User: I have a nanobody designed against a toxin from Bifidobacteriaceae.

Target: MNIFPSALKHGITPEQSVYVVEHALKIYELDNDPLKLLYLGADDKGTLLEVIATQTKYGHTIIHSMKMRTQYKKLLNTKRR

Starting nanobody: EVQLVESGGGLVQPGGSLRLSCTASGMSGSIVTIGWYRQAPGNQRELAATISSGGTIKYADSVKGRFTISRDKNTVYLQMNSLKPEDTAVYYCHLFERERRRELEQYWGQGTQVTVSS

How does it sit on the target?

Reply: It makes contact through CDR3. With each chain numbered sequentially, nanobody R102 and L104 form backbone-to-backbone hydrogen bonds with E29 and I27 in a target strand. Nanobody F96 rests against target I27, L37 and Y39, and L104 and Q106 also lean on I27. Q106 hydrogen-bonds to the backbone of V21 and E22 in a target helix. Nanobody R98 forms a salt bridge with target E29, while E103 forms one with K26 and lies against Y28.

All structures and outcomes here are computed predictions, and none has been checked by experiment. Each mutant is compared with the template, meaning the best design so far.

User: What does E99D do?

Reply: It gives a predicted loss. Nanobody E99 has no stable contact with the target, yet with the shorter aspartate the complex can no longer be modelled reliably. The contacts do not explain why.

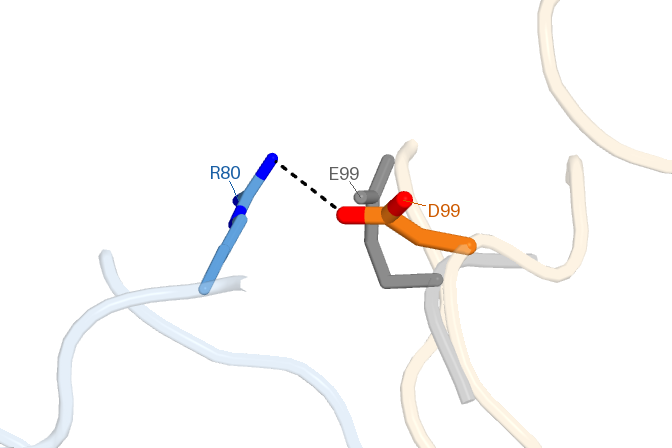
E99D near target R80, with the old side chain in gray, the new one in orange and target residues in blue. Each close-up shows one of several predicted models, with close polar atoms joined by dashes; the discussion ignores those that don't recur across predictions.

User: And L104P?

Reply: The modelled interface deteriorates sharply. L104 rests on target I27 and hydrogen-bonds to its backbone, whereas the mutant's position on the target is uncertain. Proline has no amide hydrogen to donate and restricts the backbone, so it probably disrupts the pairing with the target strand.

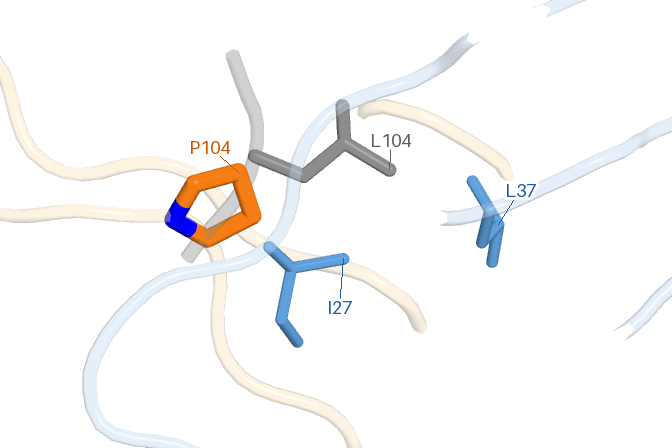
L104P with target I27 and L37.

User: What about F96L?

Reply: That is a predicted gain, and the mutant becomes the template. The phenylalanine lies against target I27, L37 and Y39, while leucine only grazes I27, L35 and L37. The salt bridge from nanobody E103 to target K26 also disappears. These thinner contacts do not account for the gain, though a smaller hydrophobic side chain may let the loop settle more easily.

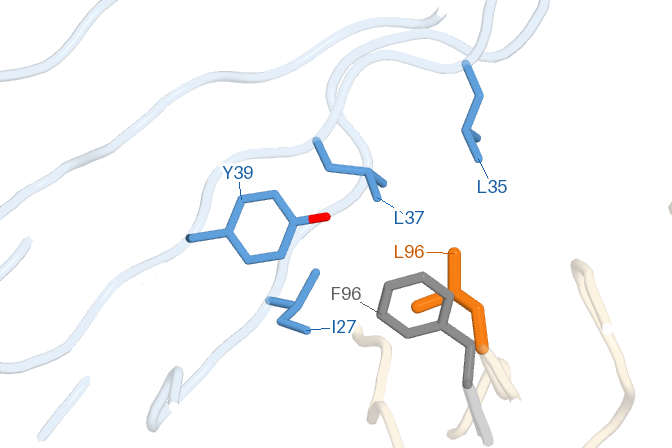
F96L with target I27, L35, L37 and Y39.

User: How does E99I fare?

Reply: The modelled interface improves, so E99I joins F96L in the template. Neither glutamate nor isoleucine holds a steady contact with the target. The benefit may be indirect, with a branched, uncharged residue shaping the loop better than an acidic one.

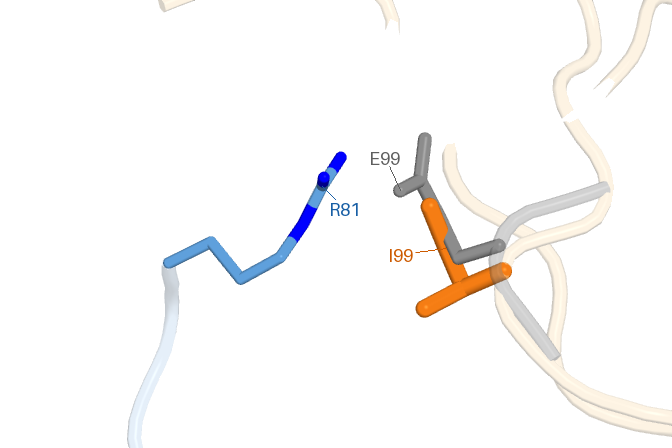
E99I near target R81.

User: What happens with R102Y?

Reply: The prediction is essentially unchanged, and the template stays. Tyrosine keeps the hydrogen bond to target E29. That bond joins two backbones, so it need not depend on the side chain.

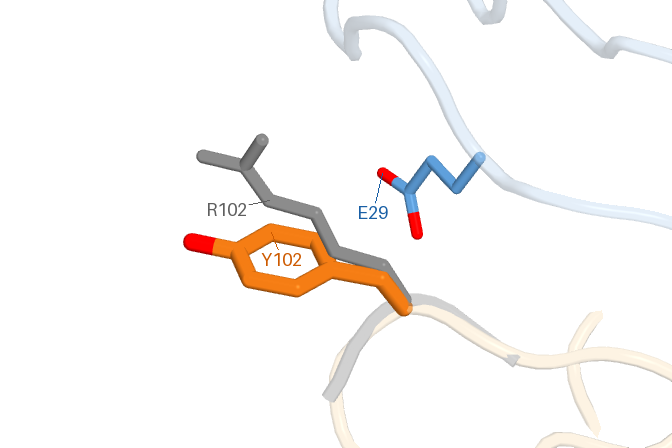
R102Y with target E29.

User: And Q106F?

Reply: It brings a large predicted loss. In the template, Q106 hydrogen-bonds to the backbone of target V21 and touches I27, but the mutant finds no dependable placement. Phenylalanine's ring cannot make that hydrogen bond and may also be too bulky here.

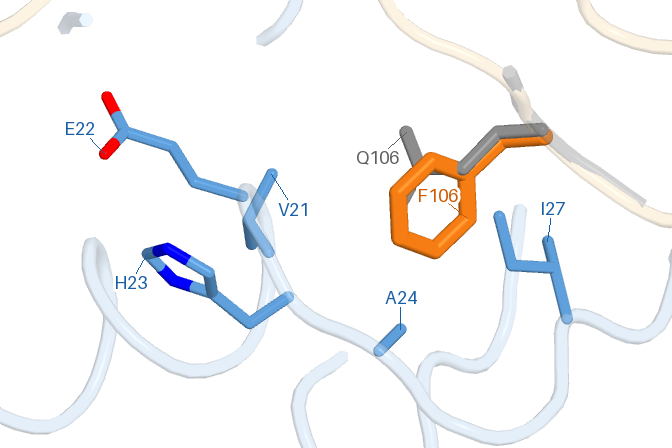
Q106F with target V21, E22, H23, A24 and I27.

User: What does E105P do?

Reply: The modelled interface deteriorates greatly. E105 has no lasting target contact, yet proline leaves the docking uncertain. The position lies between nanobody L104 and Q106, so a constrained backbone could plausibly misplace both of these contact residues.

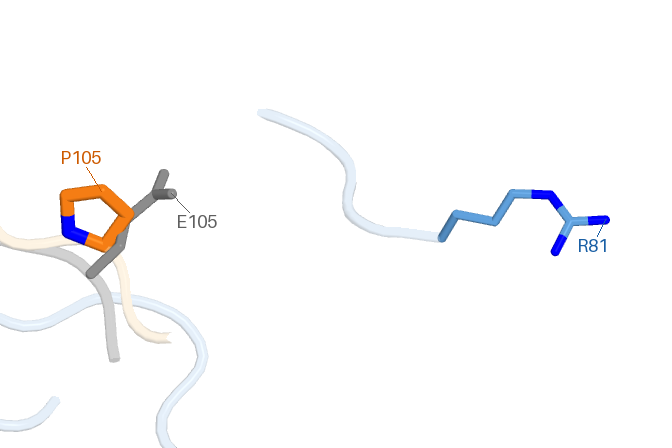
E105P near target R81.

User: How about R102W?

Reply: There is no appreciable predicted change. Tryptophan preserves the backbone hydrogen bond with target E29, and its large ring adds no contact. The template keeps arginine.

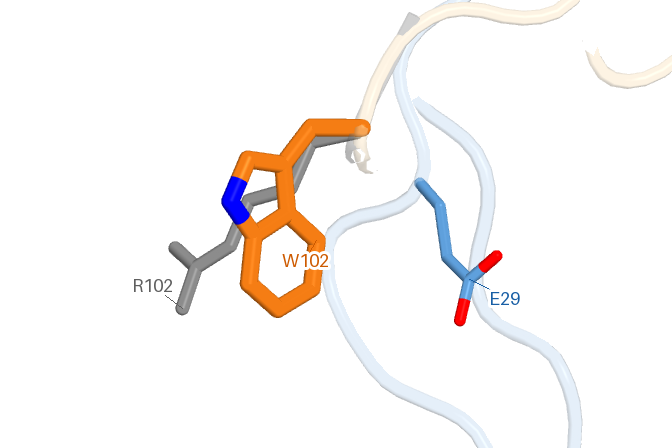
R102W with target E29.

User: And R102V?

Reply: The modelled interface holds level. Valine retains the backbone bond and also nestles against target E29, but the added contact is not enough to replace the template.

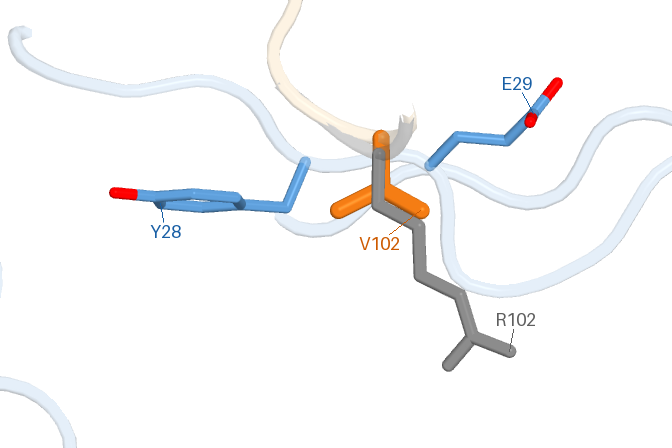
R102V with target Y28 and E29.

User: What comes of L104V?

Reply: A predicted loss. Like leucine, valine touches target I27 and hydrogen-bonds to its backbone, and nanobody V32 even picks up a contact with target L35. No missing contact explains the result, but the shorter side chain may fill the hydrophobic space beside I27 less well.

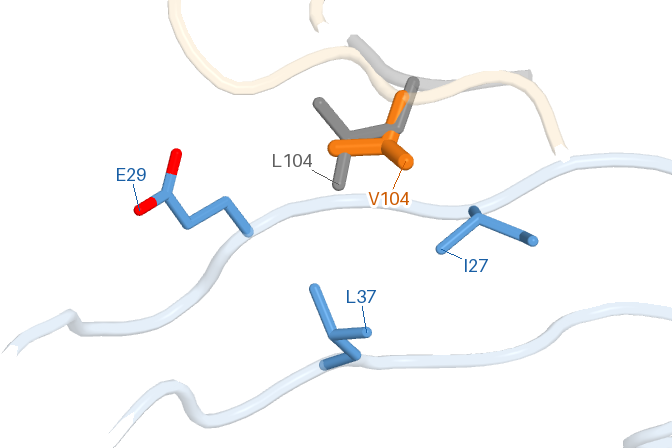
L104V with target I27, E29 and L37.

User: What about I99V?

Reply: It is neutral in the prediction, and isoleucine stays. Neither residue contacts the target consistently. Nanobody R100 comes close to target K26, bringing two positive charges together at no evident net cost. The result fits the idea that a branched, nonpolar residue suits position 99.

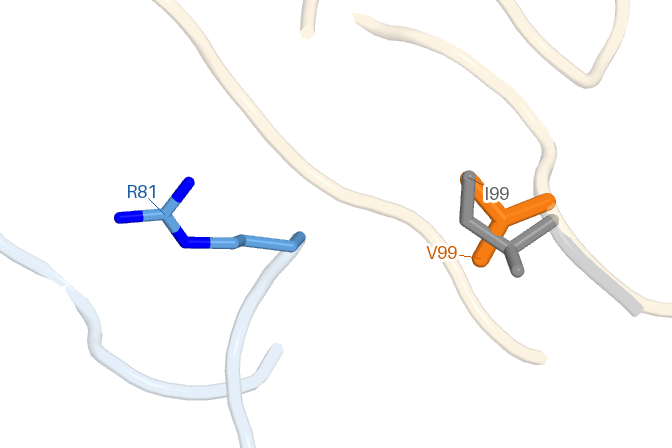
I99V near target R81.

User: How does R102E turn out?

Reply: The modelled interface is about the same, so the mutation is not kept. Glutamate maintains the backbone bond to target E29 and lies against Y28 and E29, while nanobody E105 gains a salt bridge with target R80. On this template, position 102 tolerates even a charge reversal.

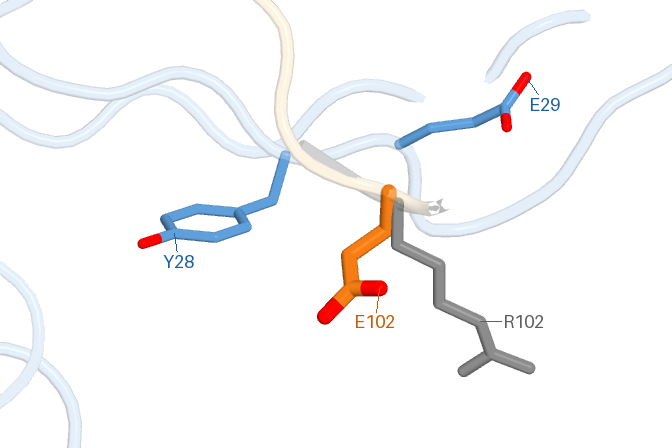
R102E with target Y28 and E29.

User: And E103Y?

Reply: This is a large predicted gain, and it makes the new template F96L/E99I/E103Y. The glutamate was only resting against target Y28. Tyrosine keeps that contact, adds contacts with K26 and T78, and hydrogen-bonds to K26. Target R80 is also engaged, through a hydrogen bond from nanobody S28, a salt bridge with E97 and contact with I99. The broad ring probably bridges the target's strand and C-terminal tail, helping hold the tail against the nanobody.

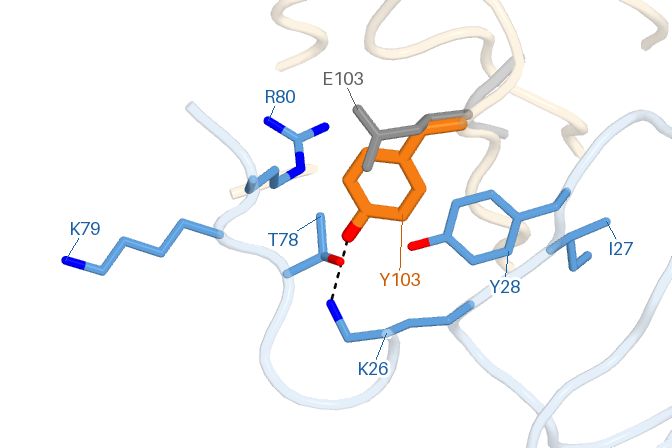
E103Y with target K26, I27, Y28, T78, K79 and R80.

User: What does R102W do on this template?

Reply: Here the modelled interface deteriorates sharply. The backbone bond to target E29 survives, but arginine's close packing against E29 goes, as do the contacts of nanobody S28, E97 and I99 with target R80. The same mutation was neutral before E103Y, which suggests that the arrangement holding the tail is more sensitive to this side chain.

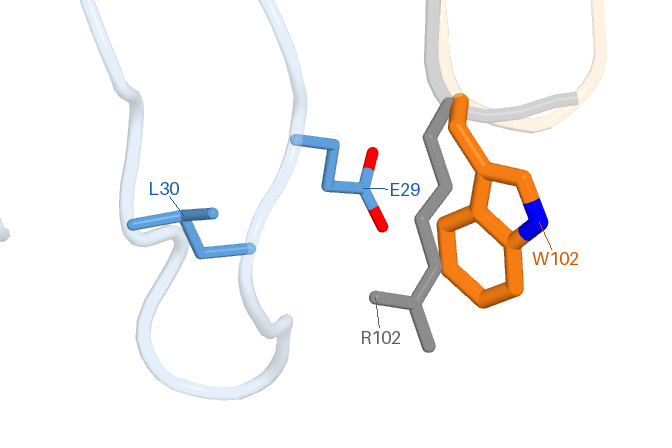
R102W with target E29 and L30.

User: And R102L?

Reply: The predicted loss is large. Leucine also keeps the backbone bond without resting against target E29. Elsewhere, nanobody R100 loses its hydrogen bond to the backbone of target K79, Y103 leaves T78, and E105 leaves L25. With tyrosine at 103, arginine at 102 seems to help position the whole loop.

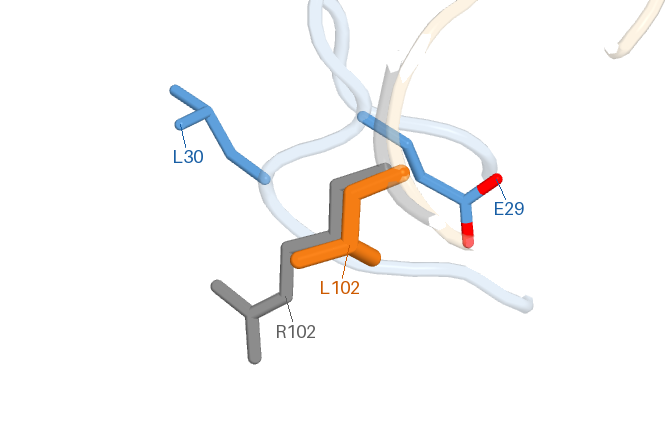
R102L with target E29 and L30.

User: What about R98S?

Reply: The modelled interface deteriorates greatly. R98 forms a salt bridge with target E29, whereas the short, neutral serine makes no stable target contact. The links from nanobody R100 to target K79 and from Y103 to T78 vanish too, so the salt bridge likely steadies the loop beyond its own site.

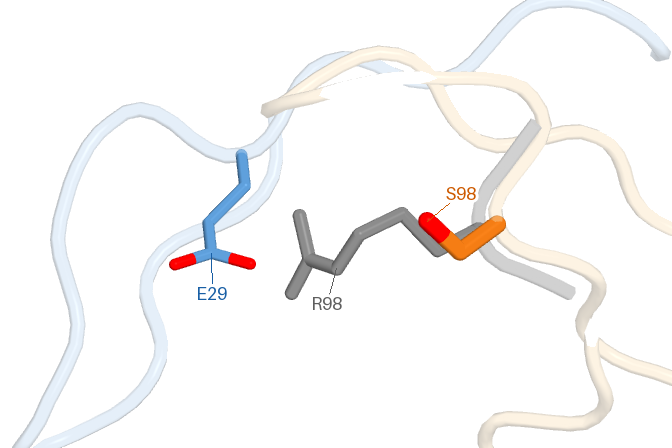
R98S with target E29.

User: Which design is best overall?

Reply: F96L/E99I/E103Y, which shows a large predicted gain over the start and has a confidently modelled interface.

Final nanobody: EVQLVESGGGLVQPGGSLRLSCTASGMSGSIVTIGWYRQAPGNQRELAATISSGGTIKYADSVKGRFTISRDKNTVYLQMNSLKPEDTAVYYCHLLERIRRRYLEQYWGQGTQVTVSS

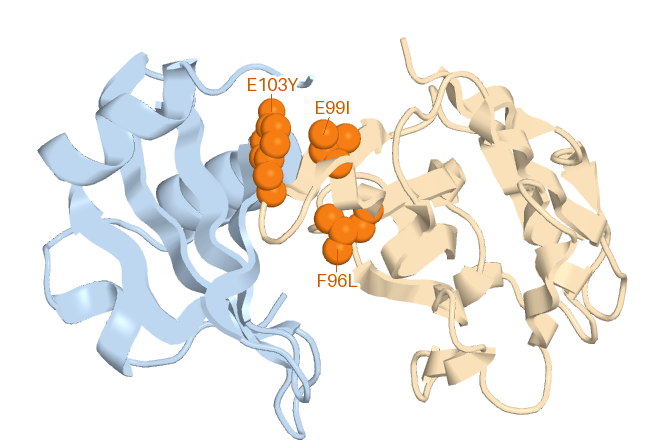
The whole final complex, with the target in pale blue, the nanobody in pale orange and the side chains that differ from the start as orange spheres.

User: So what does this target want from a binder?

Reply: The predictions favor a CDR3 that pairs its backbone with target I27 and E29, through positions 104 and 102. Around that pairing, they favor leucine at 104 against I27, arginine at 98 to meet E29, and glutamine at 106, which in the final design hydrogen-bonds to the backbone of target V21 and A24.

Tyrosine at 103 gives the largest predicted gain, spanning target K26, Y28 and T78. In that design, nanobody S28, E97, I99, E105 and Y107 gather around target R80, although most of these contacts are not tested individually. Leucine is preferred to phenylalanine at 96, and isoleucine or valine to an acidic residue at 99.

The predictions argue against proline at 104 or 105, valine at 104, phenylalanine at 106 and serine at 98. Position 102 accepts varied side chains while 103 is glutamate, but with tyrosine there, arginine is strongly favored over tryptophan or leucine.